Designing a nanobody against IscA

The target is the Fe-S cluster assembly iron-binding protein IscA from Nocardioides.

Target sequence: MLALTDNATEIVNKLTEEVPGISALRIATEPDGESLSVSPAEAAAPDDVVLEQDGATIYVDQPASEFLSDKILDGGVDEEGNIQFALGQQA

Starting nanobody, numbered sequentially along the chain: QVQLVESGGGVVQAGGSLRLSCAASGSTSGIGRMAWYRQAPGNVRRLVAAINTGDGATNYEDSVRGRFTISRDNAENTVSLQMNSLKPEDTAIYYCNVKKRIGSGGIYFDSWGQGTQVTVSS

In silico complex, binder last:
Amino acid sequence: MLALTDNATEIVNKLTEEVPGISALRIATEPDGESLSVSPAEAAAPDDVVLEQDGATIYVDQPASEFLSDKILDGGVDEEGNIQFALGQQA
Amino acid sequence: QVQLVESGGGVVQAGGSLRLSCAASGSTSGIGRMAWYRQAPGNVRRLVAAINTGDGATNYEDSVRGRFTISRDNAENTVSLQMNSLKPEDTAIYYCNVKKRIGSGGIYFDSWGQGTQVTVSS
């Protein structure tokens, strides 16, 4: 199951606070099958996996959930103030 | 992260024209694609037109090809949709969308505007 660092949970919470009416992000597989899209979400899709960690809620579609099962999501803010995410392996 | 504000919607007679505009502000570096989607009552939101910010390549849904034109102003991070020869079937809420790269390995963040209503009467 995907895990989040403390940095990533802080970033998720920050992003959801910026959009009124939402409390989660959704990770979905792009049509090309190789990219991930992250979006603000009001609700999970019917077959989404729901991840809740340290107040952050993430919905993950099935293909992404399988790909991310052994991953850790890290996040940060770069020198220009832009939010960045990175994937690593769970130890 | 990115704030999007749409404008230009309204009511128009069939055969008429409208121009939608969407201004992106906030953390706009890294935007790789800008697009317009629409959602008619009882339907899912569907792509209308997209423009790649790097090479300017455009993509259109078949039903609007030749009638709608997407264009972009790099200096203002504004995307526009010129809609000509409008039909009642084009009635929908039109949403601005941007994809911003937020990590290595193909991770993107989708930002959406609040939508602008376009109504085409016969």

All structures and outcomes described here are computed predictions, not laboratory measurements.

The first mutant has isoleucine in place of Phe109 and lysine in place of Asp110, both in the nanobody's CDR3. The starting design cannot be placed reliably on the target, so neither original residue has known partners. Together the changes are predicted to impair binding. The mutant's placement is also uncertain, leaving no structural explanation, and the starting design remains the current lead.

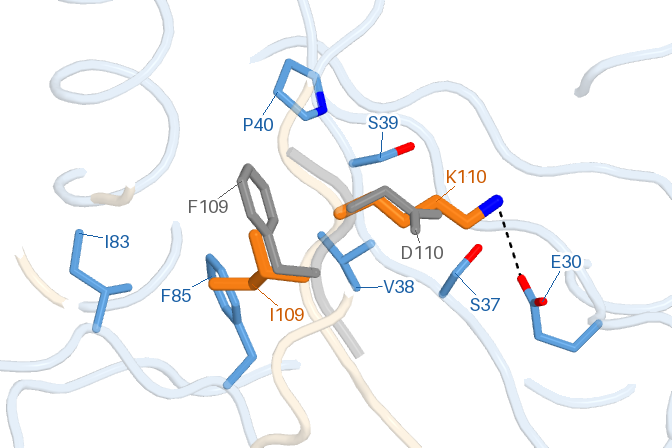
Lysine at 110 and isoleucine at 109 are shown near target residues Glu30 and Ser37 to Pro40, with old side chains gray, new ones orange and the target's residues blue. Dashes in these pictures mark polar contacts in a single prediction; some don't hold up in repeat predictions, and the text doesn't count them.

The next mutant has leucine in place of Ile107, another CDR3 residue whose contacts cannot be assigned. Predicted binding is weaker. The change moves a branch point in the side chain, but without a dependable model of the complex its effect is unexplained. Isoleucine stays.

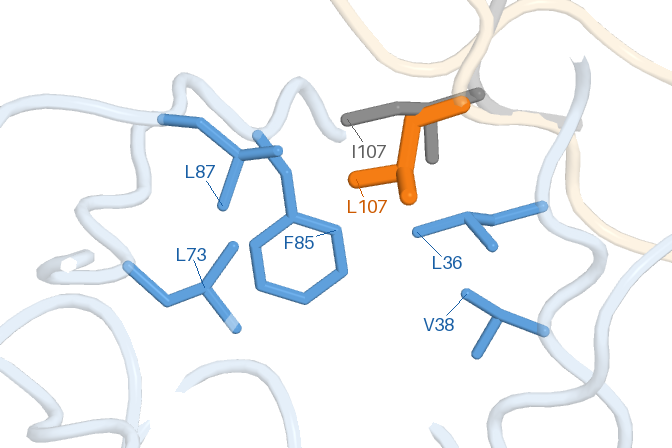
Leucine replaces Ile107 near the target's Leu36, Val38, Phe85 and Leu87.

Valine in place of Ile102 shortens a CDR3 side chain that likewise has no established partners. This is predicted to improve binding, and the mutant becomes the current lead. The nanobody now has a credible position on the target: Val102 rests against the target's Phe85, and their backbones form a hydrogen bond. Valine suits an extended backbone, and its smaller size may let the loop settle along this target strand.

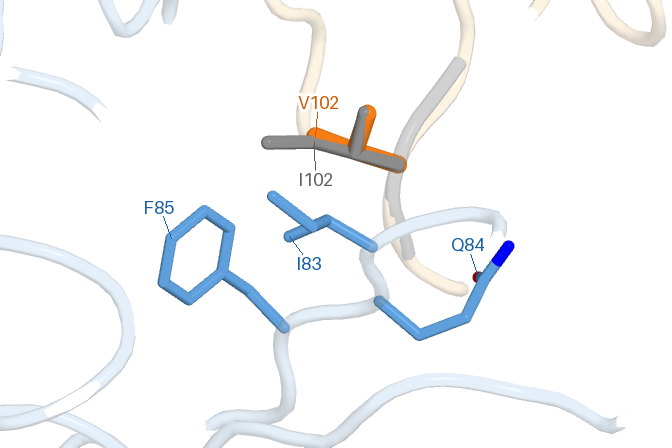
Valine replaces Ile102 beside the target's Ile83, Gln84 and Phe85.

In CDR1, lysine goes in place of Ser27, which only grazes the target's Asn82. Predicted affinity rises, and Lys27 is carried forward. The lysine lies against the target's Gly81. Its greater reach probably matters, and a positive charge may be welcome near the target's Glu80, although no salt bridge is seen.

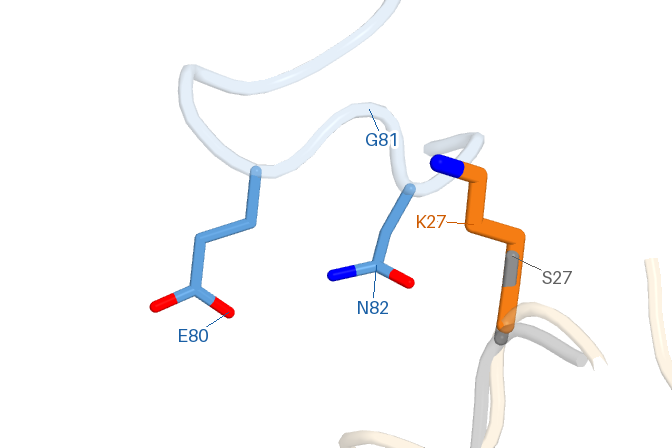
Lysine replaces Ser27 near the target's Glu80, Gly81 and Asn82.

Proline in place of Ser29 is combined with leucine in place of Tyr108. Ser29, in CDR1, brushes the target's Glu80 and Asn82, while Tyr108, in CDR3, lies against Ser35 and makes backbone hydrogen bonds with Leu36 and Val38. The pair is expected to hurt and is dropped. Pro29 has no lasting contact, and Leu108 keeps the backbone bonds but leans on the target's Glu30 instead. New hydrogen bonds from Gly103 to the target's Gln84 and from Asp110 to its Ser39 evidently do not compensate. Either change could be responsible.

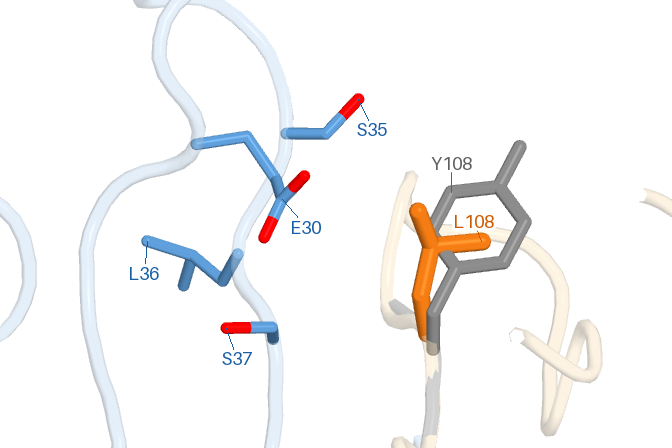
Leucine replaces Tyr108 near the target's Glu30, Ser35, Leu36 and Ser37.

Leucine in place of Ile107 is now tested in the current lead, where the isoleucine sits against the target's Leu87. Predicted binding is much weaker, so Ile107 is retained. Leucine reaches the target's Leu36 and Phe85 as well as Leu87, and Asp110 gains a hydrogen bond to the target's Ser37, so the contacts do not explain the loss. One possibility is that isoleucine, which branches close to the backbone, better supports the extended shape of this segment.

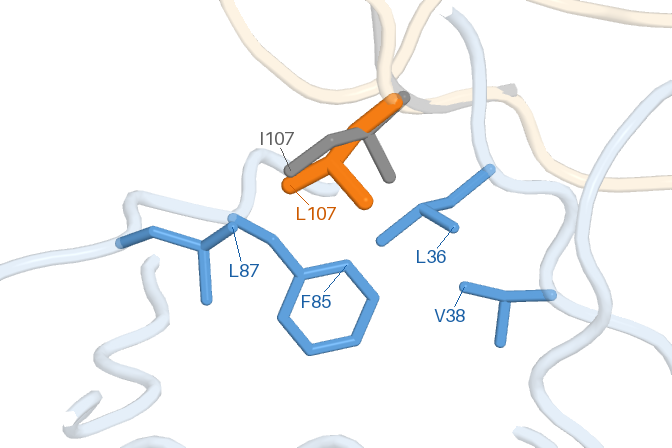
Leucine replaces Ile107 among the target's Leu36, Val38, Phe85 and Leu87.

Another mutant carries methionine in place of Phe109, whose ring covers a hydrophobic patch formed by the target's Leu15, Val38 and Pro40. The change is predicted to be harmful and is not kept. Methionine still meets Leu15 and Val38 but loses Pro40. Its flexible chain may pay a greater price for being fixed against the patch.

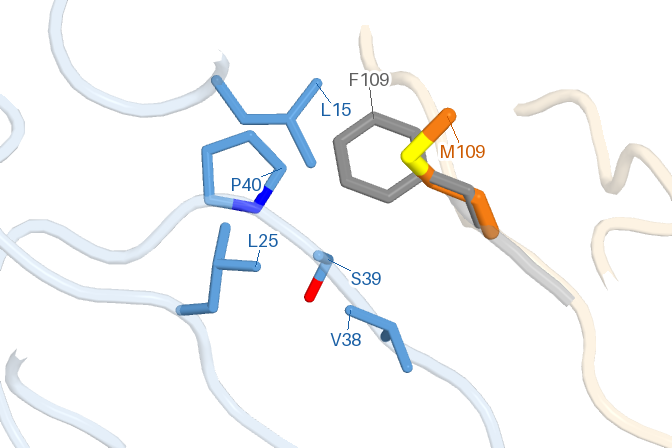
Methionine replaces Phe109 near the target's Leu15, Val38 and Pro40.

Asparagine in place of Ser29 comes with arginine in place of Lys100 in CDR3. The serine lightly touches the target's Glu80 and Asn82, and the lysine forms a hydrogen bond with Asn82. Predicted affinity falls sharply, and the current lead stands. Asn29 only skims Asn82, and Arg100 trades the hydrogen bond for faint contact with Asn82 and Ile83. Although Gly103 and Asp110 gain hydrogen bonds to the target's Gln84 and Ser37, the bulkier residues seem to fit poorly around Asn82. Their separate effects are unknown.

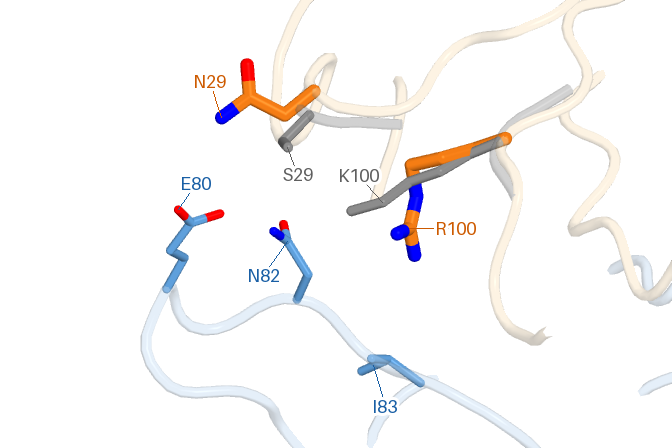
Asparagine at 29 and arginine at 100 are shown near the target's Glu80, Asn82 and Ile83.

Proline in place of Gly106 alters a CDR3 residue whose backbone is hydrogen-bonded to that of the target's Leu36. This is expected to help, and the mutant becomes the current lead. The bond survives, as proline can still accept one through its carbonyl. With the contacts unchanged, the likely benefit is rigidity: proline may hold the loop near its bound shape, whereas glycine allows many alternatives.

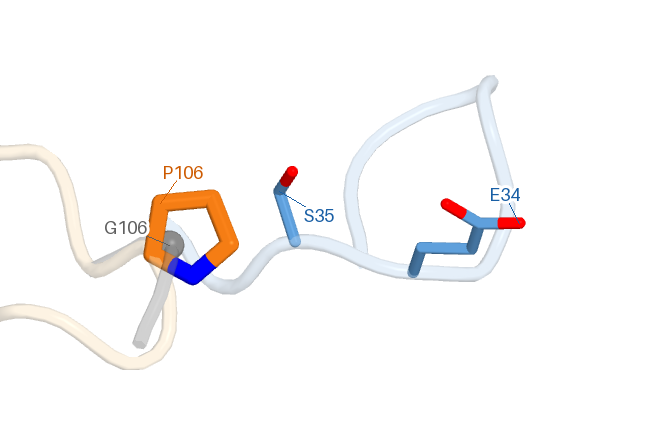
Proline replaces Gly106 beside the target's Glu34 and Ser35.

Serine in place of Lys27 restores the original CDR1 residue, removing the side chain that lies against the target's Gly81. The reversal is predicted to impair binding, so lysine stays. Serine now touches the target's Asn82 and forms a hydrogen bond with it, yet this appears to be worth less than the reach or charge of lysine. The preference holds in both backgrounds tested.

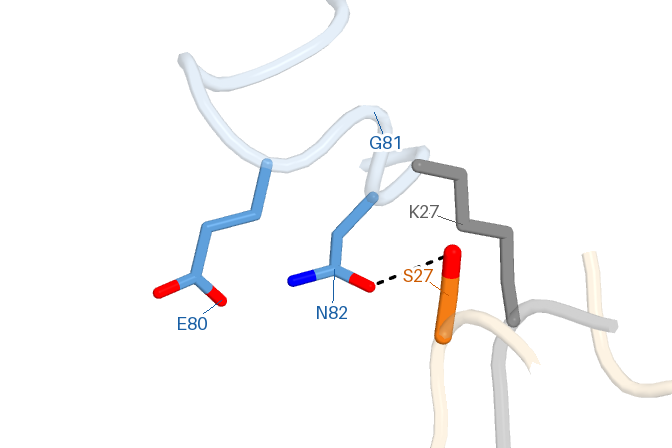
Serine replaces Lys27 near the target's Glu80, Gly81 and Asn82.

Glutamate in place of Ile107 puts a charge where the nanobody meets the target's Leu87. This is predicted to be very harmful, and the mutant is discarded. It no longer has a reliable position on the target. A carboxylate is costly to bury among nonpolar groups, and the leucine mutants suggest that this site is also sensitive to shape.

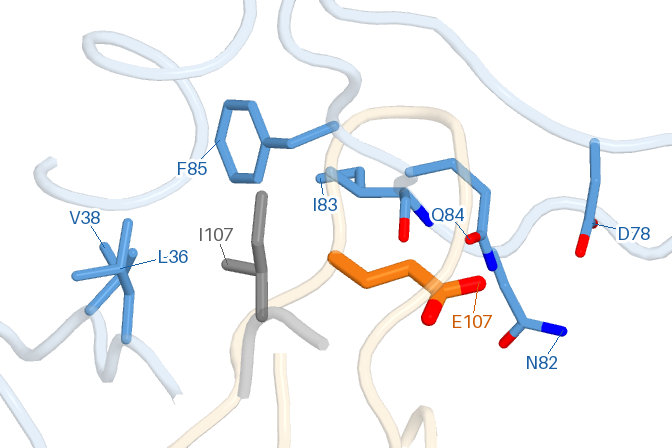
Glutamate at 107, with the mutant laid onto the earlier design's position, is shown near the target's Leu36, Val38 and Phe85.

Arginine is then tried in place of Asp110, which makes a backbone hydrogen bond with the target's Val38 and lies close to the like charge of its Glu30. Predicted binding is weaker, and aspartate is kept. Arginine preserves the backbone bond, forms a salt bridge with Glu30 and rests on Ser37, but the nanobody's Ser29 loses a hydrogen bond to the target's Asn82. An attractive local pairing may therefore come at the cost of fit elsewhere.

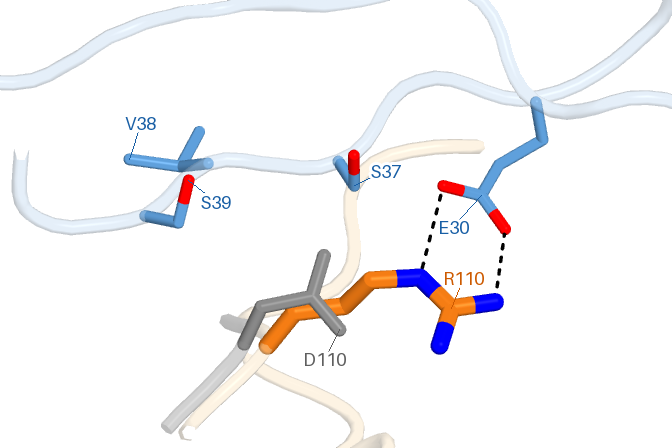
Arginine replaces Asp110 near the target's Glu30, Ser37, Val38 and Ser39.

Glutamate in place of Asp110 lengthens the same side chain near the target's Glu30 while keeping its charge. The change is predicted to be harmless but no help, so the current lead is unchanged. The backbone bond to Val38 persists, and the close approach to Glu30 disappears. Taken with the arginine mutant, this suggests that the repulsion is not a major limitation.

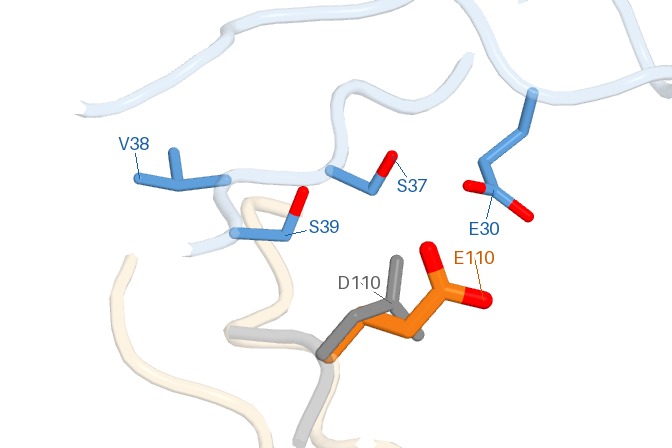
Glutamate replaces Asp110 near the target's Glu30, Ser37, Val38 and Ser39.

Asparagine in place of Gly30 in CDR1 is paired with leucine in place of Phe109. The glycine has no persistent contact, while the phenylalanine covers the target's Leu15, Val38 and Pro40. Predicted affinity rises, and both changes enter the current lead. Asn30 makes no steady contact either, and Leu109 meets Leu15 and Val38. Elsewhere, Val102 gains contact with the target's Ile83, and Asp110 forms a hydrogen bond with its Ser39. Leucine has the same partners as methionine did, so losing Pro40 is not decisive in itself. Its compact shape may fit better, or Asn30 may act indirectly; this mutant cannot separate the two.

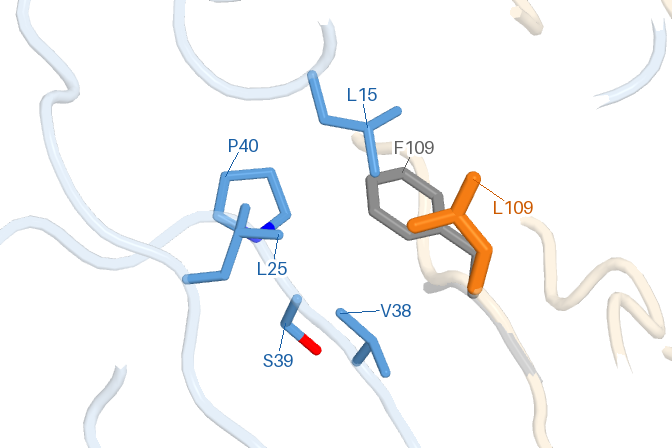
Leucine replaces Phe109 near the target's Leu15, Val38 and Pro40.

Glutamine in place of Leu109 brings a polar amide to the spot that touches the target's Leu15 and Val38. The change is expected to hurt badly, and leucine is retained. The model can no longer place the nanobody with confidence. Because the two side chains are similar in size, the probable cause is polarity: this patch offers an amide little in return for the water it must shed.

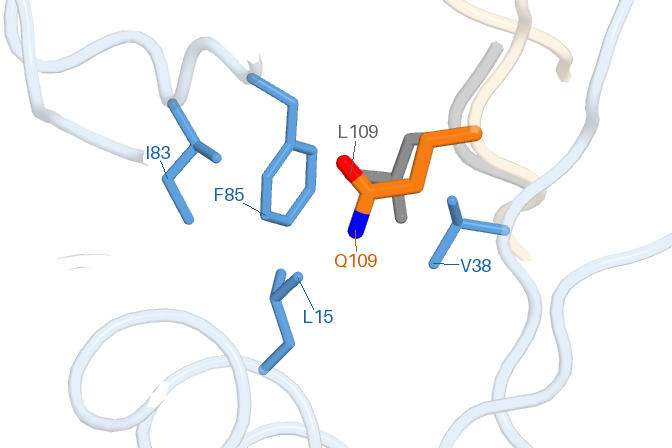
Glutamine at 109, with the mutant laid onto the earlier design's position, is shown near the target's Leu15, Val38, Ile83 and Phe85.

A broader mutant has alanine in place of Gly32 in CDR1, arginine in place of Asn52 in CDR2, and, in CDR3, proline in place of Ser104 and asparagine in place of Gly105. Gly32 and Asn52 make no steady contact, while Ser104 and Gly105 just brush the target's Phe85 and Glu34, respectively. Predicted binding is stronger, and all four changes are kept. Pro104 rests on the target's Ala86, and Asn105 lies against its Leu87 and hydrogen-bonds to that residue's backbone. Gly103 gains a backbone hydrogen bond to the target's Gln84, though Val102 loses contact with Ile83. Ala32 and Arg52 still lack steady partners. A firmer, better-seated CDR3 tip is a plausible explanation, but no single change can be credited.

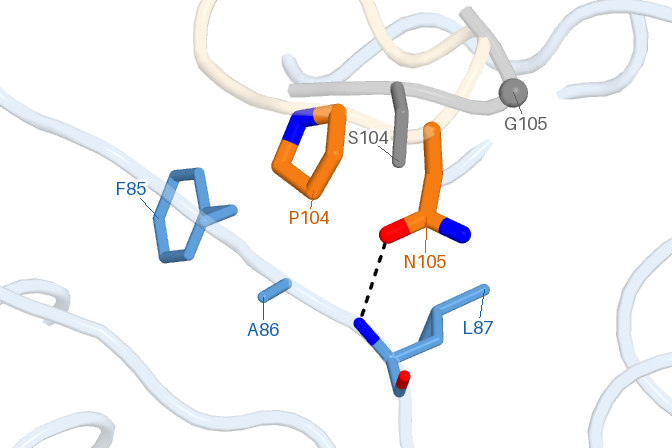
Proline at 104 and asparagine at 105 are shown beside the target's Phe85, Ala86 and Leu87.

This last mutant is the best design overall, with a confidently modelled interface and far stronger predicted binding than the starting nanobody.

Final sequence: QVQLVESGGGVVQAGGSLRLSCAASGKTSNIARMAWYRQAPGNVRRLVAAIRTGDGATNYEDSVRGRFTISRDNAENTVSLQMNSLKPEDTAIYYCNVKKRVGPNPIYLDSWGQGTQVTVSS

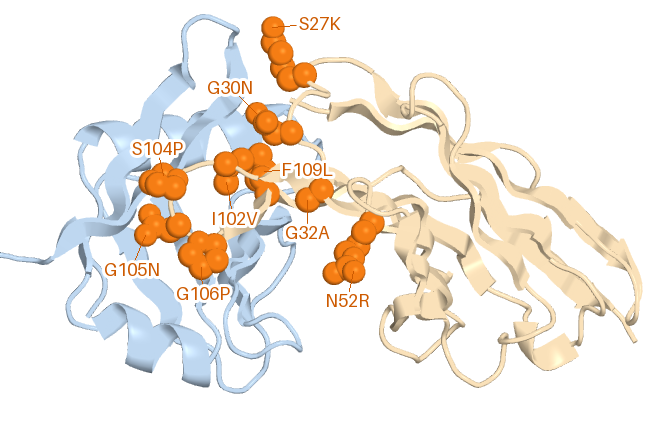
The final complex shows the target in pale blue and the nanobody in pale orange, with side chains that differ from the start as orange spheres.

For this target, the predictions favor a CDR3 that pairs with two strands through its backbone. Val102 bonds to the target's Phe85, while Pro106, Tyr108 and Asp110 bond along its Leu36 and Val38. The preferred side chains are compact and hydrophobic: valine at 102 against Phe85, isoleucine at 107 against Leu87, and leucine at 109 against Leu15 and Val38. Proline is favored at 106, while Pro104 and Asn105 have support only as part of a group. Position 110 accepts either acidic residue.

Polar contacts complete the modelled interface. The nanobody's Lys27 reaches the target's Glu80 and Gly81, and its Ser29 and Lys100 form hydrogen bonds with Asn82. Two untested residues also take part: Lys99 forms a salt bridge with the target's Glu30, and the framework residue Gln1 contacts its Glu18 and Gly81 to Ile83.

The predictions argue most strongly against glutamate or even leucine at 107, glutamine at 109, and enlarging Ser29 and Lys100 together. They also disfavor methionine at 109, arginine at 110, serine at 27, and proline at 29 combined with leucine at 108. An added contact or salt bridge does not ensure better predicted binding; the favored designs preserve the backbone pairing and match the shape of the hydrophobic surfaces beside it.